User: The target is a VRR-NUC domain containing protein.

Target sequence: MTLTIKKSFGKVASESMEQIMFVTWMRKTHPSFRIFHIPNGGTRDIRTAARLKTEGVSAGVPDLFIPALALWIEMKRANGGVVSPEQESWIEYLRGYGYVVDVCNGCNRAIEAVQKRMLDVAQEEV

Starting minibinder: NMTNKEKIKELFKEVAKRSGMEYAKDLLDDMDPEDPIFEDLLSAIFDNLSEEDKEIIRARVKVQ

Backbone model:
């Protein structure tokens, strides 16, 4: 039996959906590790954008941070995306202070980044 | 009797579970198939499947 799905299905999923899947995985699989989102994107009216910028929103900050792993994740669509000059600047800055920053093309790459980071942290504690 | 979208939802849940993507199955469990982001979630699950599991979907689903 053949099921029918909308044309939009055949396209690469949004960054937002990849991020939702990853955050869901992290919370279910490693509930003791805190993760939070830096919401620097999205459509905003001019007043809201100005207020948030004054409050400290900074273009290019990676999407997610996991403090226990000192791990920043920049989520991209599965087919990849452009790392903007602002993103590159933040990545370089954070790496200079000893954070791990991974640019992940899709949820599975972010999962691999966490798993690798967990192994690296465990090795350092021995 | 299940609608076409409900059948698609159940198919993707089954494949996600087989693929070890229990978190994705759980997201689908809570998703109304009429939600405007439904197809985006299906695409994200598909993009993260092995080629073998993608072929299971391709054999049963036709894109309009």
């Amino acid at each position: 039996m053949t099921l029918t799905i909308k044309k939009s299905f055949g396209k690469v999923a949004s960054e937002s959906m990849e991020q939702i899947m990853f955050v869901t995985w992290m919370r279910k699989t490693h509930p003791s590790f805190r993760i939070f989102h830096i919401p620097n994107g999205g459509t905003r009216d001019i007043r809201t954008a100005a207020r948030l910028k004054t409050e400290g929103v900074s273009a290019g900050v990676p999407d997610l941070f996991i403090p226990a792993l000192a791990l920043w994740i920049e989520m991209k669509r599965a087919n990849g995306g452009v790392v903007s000059p602002e993103q590159e600047s933040w990545i370089e800055y954070l790496r200079g202070y000893g954070y791990v920053v991974d640019v992940c093309n899709g949820c599975n790459r972010a999962i691999e980044a966490v798993q690798k980071r967990m192994l690296d942290v465990a090795q350092e504690e021995v | 009797n299940m609608t076409n979208k409900e059948k698609i939802k159940e198919l993707f849940k089954e494949v996600a579970k087989r693929s070890g993507m229990e978190y994705a199955k759980d997201l689908l469990d809570d998703m109304d198939p009429e939600d405007p982001i439904f197809e985006d979630l299906l695409s994200a699950i598909f993009d993260n499947l092995s080629e073998e599991d993608k072929e299971i979907i391709r054999a049963r689903v036709k894109v309009q």

Every structure and outcome discussed here is computed, and none is measured.

Is the binder predicted to bind better with E39L?

Model: No, about the same. In the binder's third helix, E39 lies against the target's K6. Leucine keeps that contact and adds the target's I5, with no evident benefit. The starting design remains the reference, the best so far, against which each variant is compared.

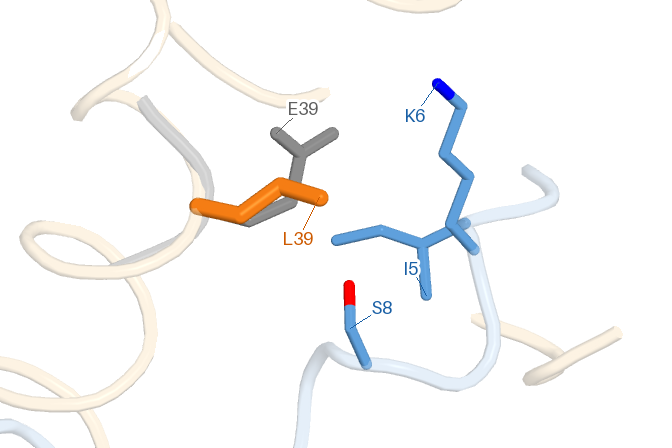
E39L beside the target's I5, K6 and S8, with the old side chain gray, the new one orange and target residues blue. Only one of the repeated predictions is pictured each time, with dashes for its possible hydrogen bonds; the discussion ignores those that don't recur across predictions.

User: Is N4T+A44L expected to be a better binder than the reference?

Model: No, a far poorer one is predicted. N4, in the first helix, hydrogen-bonds to the backbone of the target's T4, while A44, in the third, rests against its M17. The variant has no reliable modelled pose. Leucine may be too bulky here, but neither swap is tested alone.

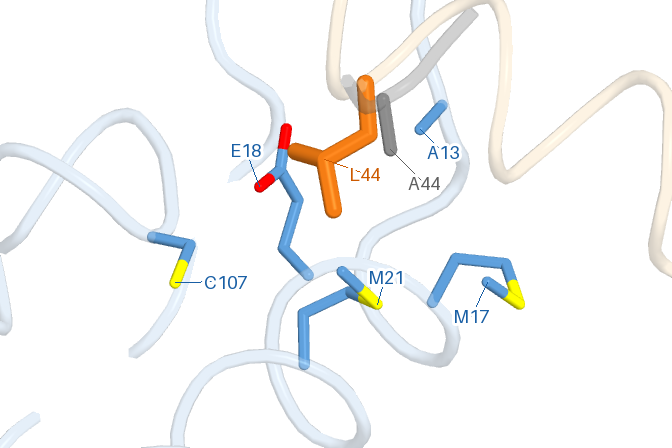
A44L among the target's A13, M17, E18, M21 and C107.

User: Rate R60T+V63Y as positive, negative or null for predicted affinity.

Model: Negative, most likely. Threonine, in the fourth helix, retains R60's backbone hydrogen bond to the target's L3 and also leans on that residue. Tyrosine, on the binder's strand, keeps V63's contacts with the target's I5 and K7 and reaches F9. These added contacts don't explain the decline.

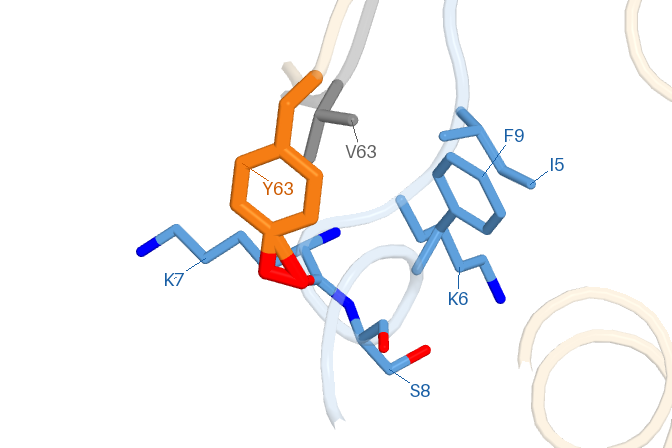
V63Y along the target's I5, K7 and F9.

User: What impact does S43N have on computed binding strength?

Model: Computed binding strength increases. S43, in the third helix, hydrogen-bonds to the backbone of the target's F9 and touches A13. Asparagine instead bonds to the backbone of S8, G10 and K11 while nestling against F9, K11 and A13. Its amide can both donate and accept hydrogen bonds, which probably suits this loop. This variant becomes the reference.

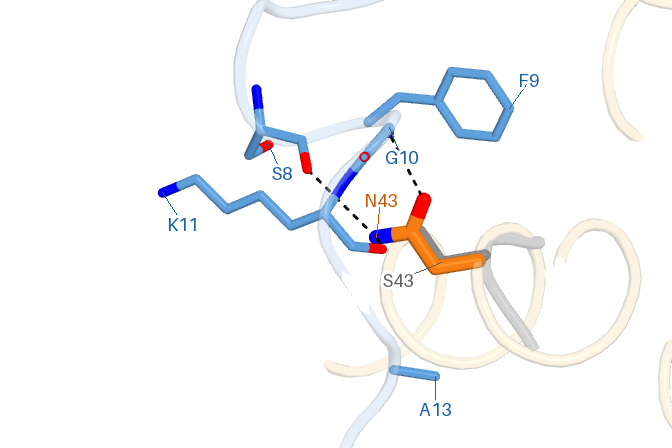
S43N with the target's S8, F9, G10, K11 and A13.

User: Would the binder be predicted to bind better or worse after L41K?

Model: Much worse, apparently. L41, in the third helix, sits against the target's M17 and M21. Lysine keeps only M17, and the binder's L27 loses the target's I20. A charge is probably costly in this hydrophobic patch.

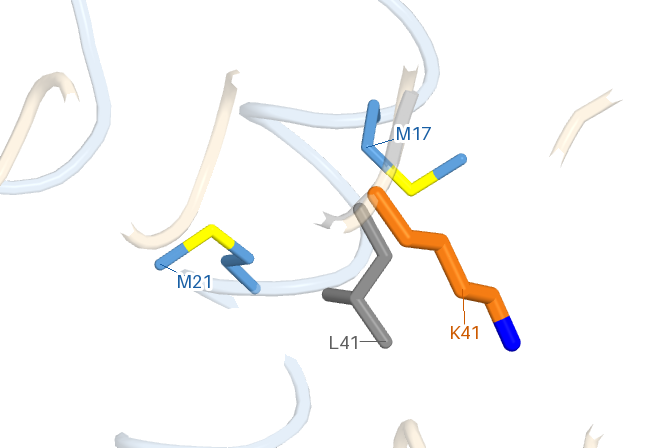
L41K facing the target's M17 and M21.

User: What happens to modelled affinity when A44G+K62I is introduced?

Model: Modelled affinity rises. Glycine gives up A44's contact with the target's M17 and only grazes A13, E18 and M21. Isoleucine, on the strand, preserves K62's contact with the target's T2 and its backbone bonds to L3 and I5. Glycine may let the helix settle closer, and branched isoleucine favors strands, but their contributions cannot be separated. Both swaps join the reference.

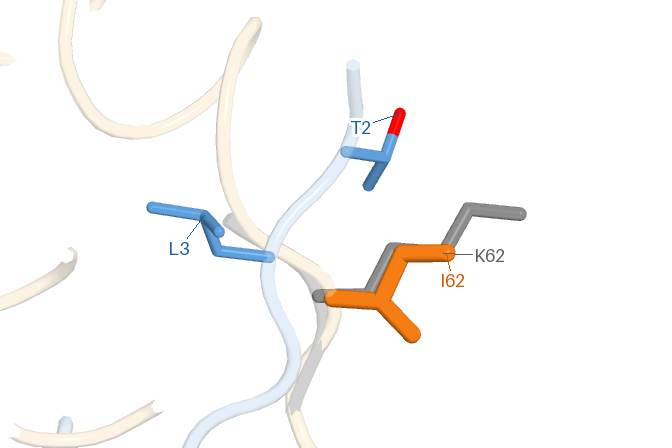
K62I next to the target's T2 and L3.

User: Does Q64D improve predicted binding?

Model: No, it stays about the same. Q64 ends the binder's strand, touching the target's T4 and forming backbone bonds with I5 and K7. Aspartate loses the bond to K7 but keeps the rest, suggesting that this terminal bond matters little.

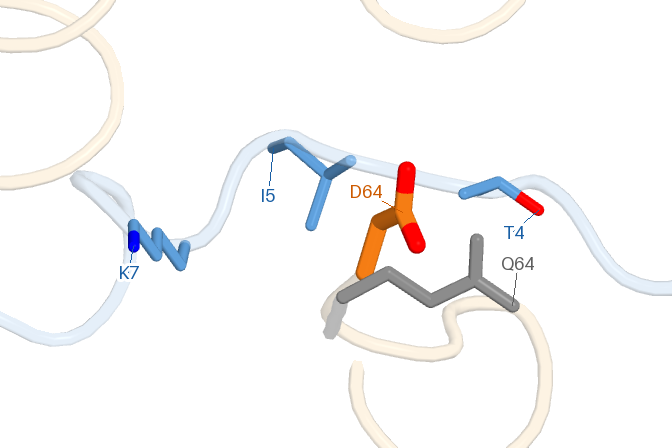
Q64D beside the target's T4, I5 and K7.

User: Does F12L+R60F make a better predicted binder than the reference?

Model: No, a much poorer one. In the first helix, leucine still meets the target's F9, as F12 does. Phenylalanine at 60 loses the backbone bond to the target's L3 and finds no stable contact, while the binder's V63 loses the target's I5. The strand pairing may be disturbed, though either swap could be responsible.

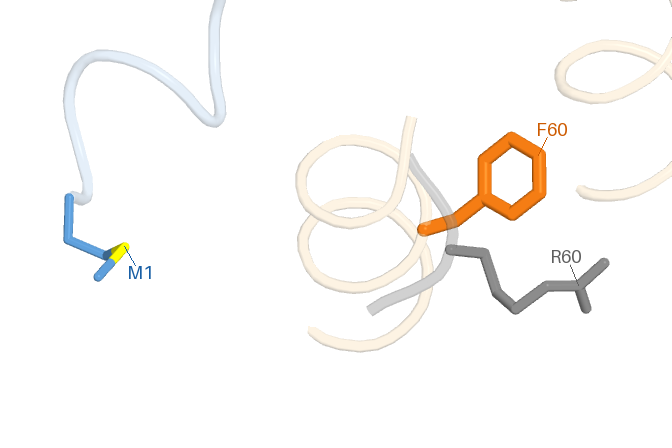
R60F near the target's M1.

User: On the current reference, is E39L positive, negative or null for predicted affinity?

Model: Null, most likely, as before. E39 now hydrogen-bonds to the target's S8 as well as touching K6. Leucine trades that bond for contact with the target's I5, apparently an even exchange.

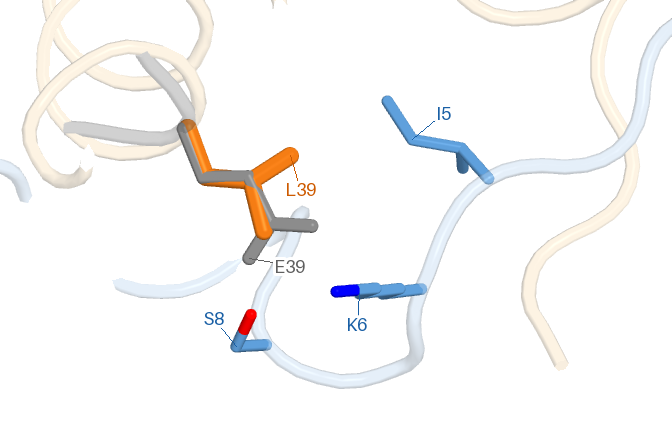
E39L with the target's I5, K6 and S8.

User: Identify the impact of D26E on modelled binding strength.

Model: Modelled binding strength is essentially unaffected. D26, in the second helix, lies against the target's K28 and forms a salt bridge with it. Glutamate does both too, so the flexible lysine seems to accommodate either length of acid.

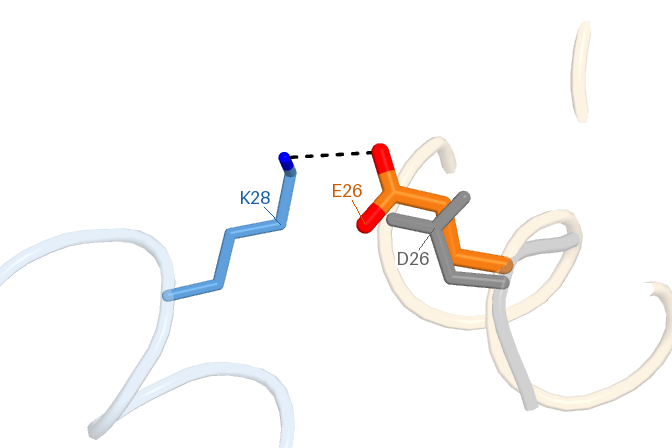
D26E opposite the target's K28.

User: Should we expect better or worse binding after L27H?

Model: Far worse, by the prediction. L27, in the second helix, covers the target's I20, M21 and T24. Histidine hydrogen-bonds to T24 but abandons I20 and M21, and the binder's D26 loses its close fit against the target's K28. One polar bond apparently cannot replace that hydrophobic cover.

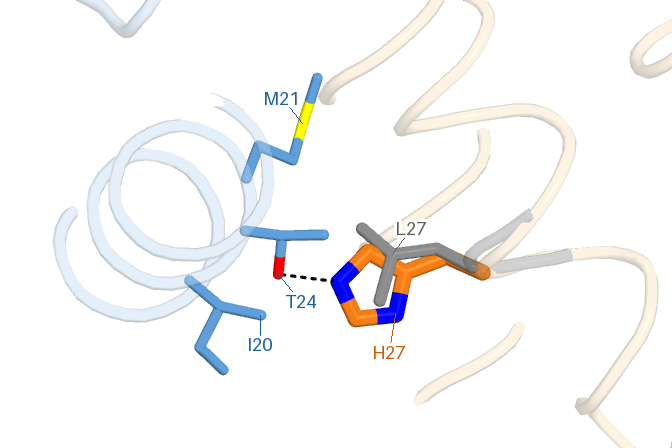
L27H against the target's I20, M21 and T24.

User: What happens to computed affinity with R60K?

Model: Computed affinity holds steady. Lysine keeps both arginine's positive charge and the backbone bond to the target's L3. That bond needs no particular side-chain atom, which may explain the tolerance.

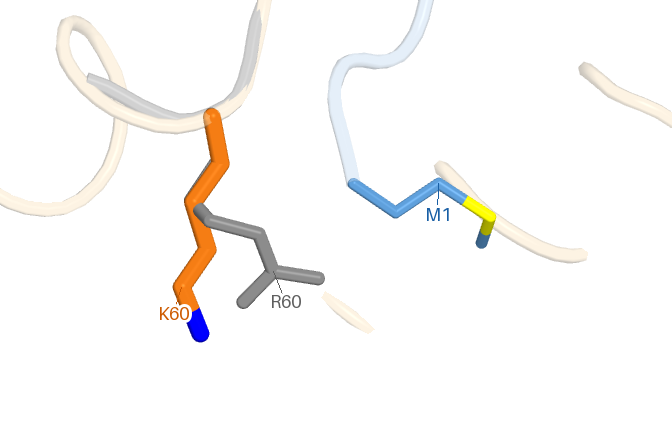
R60K near the target's M1.

User: Is the binder expected to bind better with L11Y?

Model: No, about the same is predicted. L11, in the first helix, just brushes the target's L3. Tyrosine makes fuller contact, but the binder's K7 loses L3 and its V63 loses the target's I5, so gains and losses may cancel.

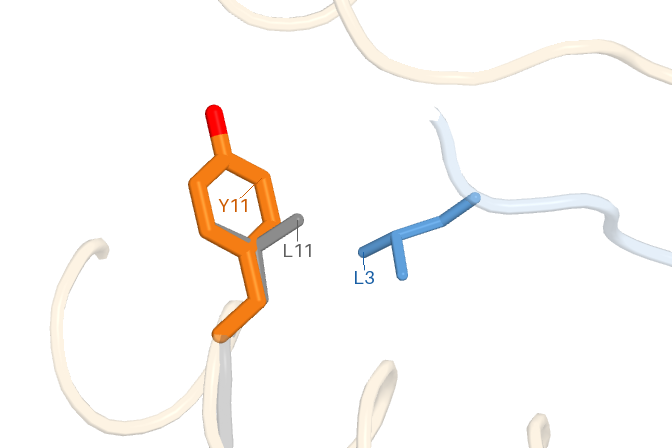
L11Y beside the target's L3.

User: Is the N48Q variant a better predicted binder than the reference?

Model: No, it is a poorer one. N48, in the third helix, hydrogen-bonds to the target's E18 and N108. Glutamine touches the target's M21, C107 and N108 but makes none of those bonds, and the binder's D47 loses its bond to the backbone of the target's A13. One extra methylene probably puts the amide out of position.

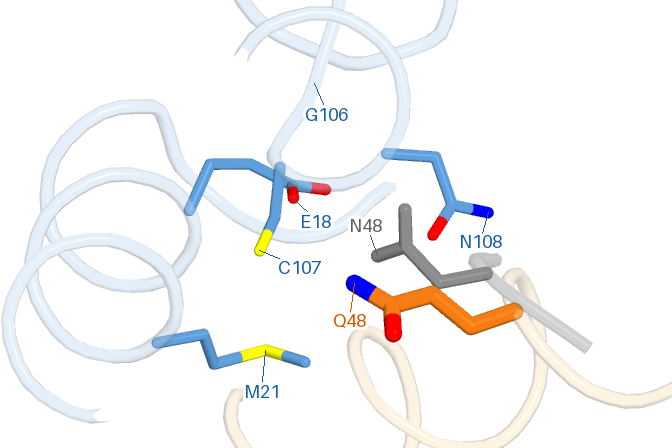
N48Q among the target's E18, M21, C107 and N108.

User: How does Q64L rate for predicted affinity: positive, negative or null?

Model: Null, most likely. Like aspartate, leucine keeps the contact with the target's T4 and the backbone bond to I5 while dropping the one to K7. The strand's end seems to accept quite different side chains.

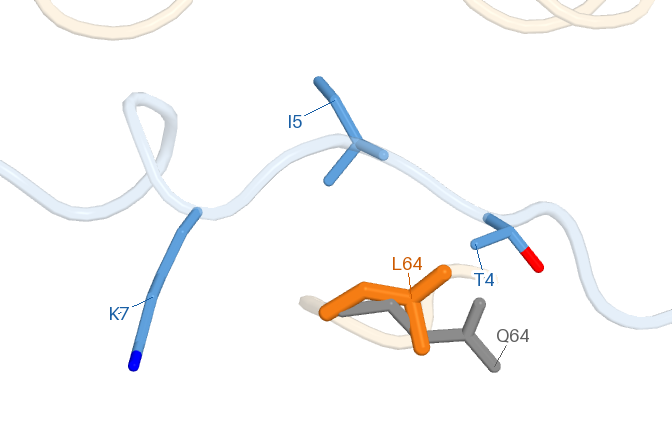
Q64L beside the target's T4, I5 and K7.

User: What does Y23W+V61Q do to computed binding strength?

Model: Computed binding strength decreases sharply. Y23, in the second helix, rests on the target's M21, T24, W25 and C107. Tryptophan loses T24, gains I111 and hydrogen-bonds to N108. On the strand, glutamine keeps V61's contact with the target's I5 and adds F9. The larger ring may shift the binder, or the polar amide may sit badly among hydrophobic residues; the pair leaves this unresolved.

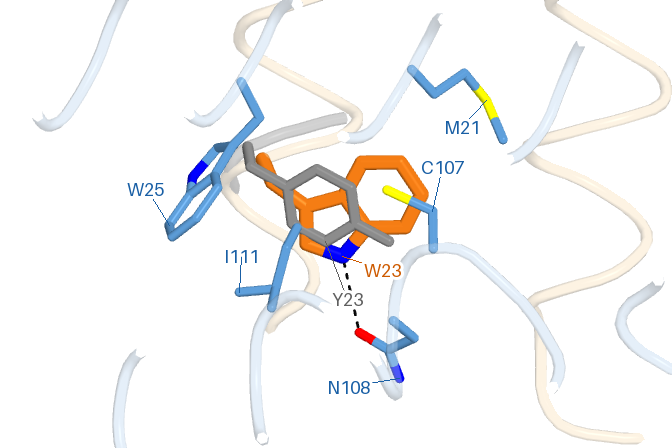
Y23W with the target's M21, W25, C107, N108 and I111, the old binder overlaid on the new pose.

User: Would predicted binding be better or worse after I37K?

Model: Better. I37, in the third helix, touches the target's M17, whereas lysine only skims M17 and I20. The contacts don't account for the gain, though this position may be exposed enough to prefer a polar residue. The swap joins the reference.

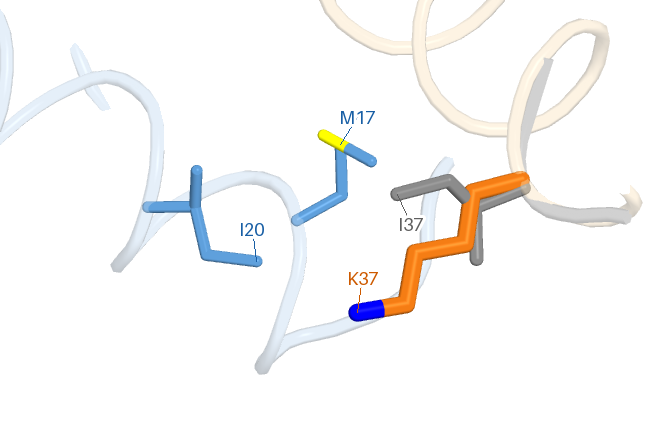
I37K near the target's M17 and I20.

User: Which design comes out best, and what does this target want from a binder?

Model: The best carries I37K+S43N+A44G+K62I. It is predicted to bind far better than the start, with a confidently modelled interface.

Final sequence: NMTNKEKIKELFKEVAKRSGMEYAKDLLDDMDPEDPKFEDLLNGIFDNLSEEDKEIIRARVIVQ

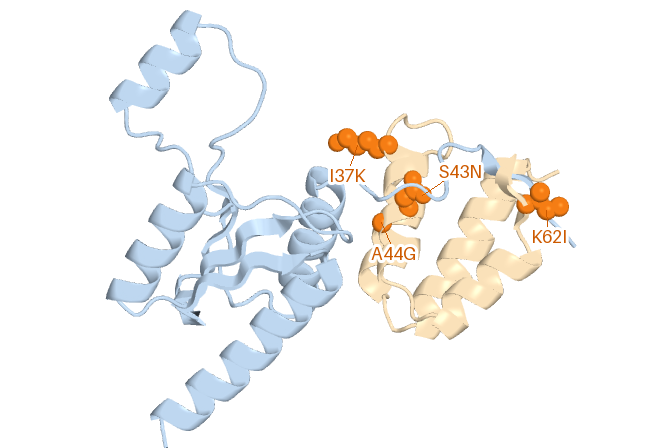
The whole final complex, target pale blue and binder pale orange, with side chains changed from the start as orange spheres.

The predictions favor hydrophobic cover over the target's helix, with the binder's L27 and L41 around the target's I20, M17 and M21, and its Y23 alongside. They also favor short amides: asparagine at binder position 43 for the backbone of the target's S8, G10 and K11, and at 48 for its E18 and N108. The binder's residues 60 to 64 pair backbone to backbone with the target's strand around L3 and I5. Isoleucine at 62 and glycine at 44 are favored together, and lysine at 37 helps alone.

There is latitude at binder positions 11, 39 and 64, for either acid at 26, and for lysine at 60. The predictions argue against histidine at 27, lysine at 41 and a longer amide at 48. Larger residues at 23, 44, 61 and 63, leucine at 12, and threonine at 4 or uncharged residues at 60 deserve caution, though each fares poorly only as part of a pair. Extra contacts alone do not reliably improve the prediction.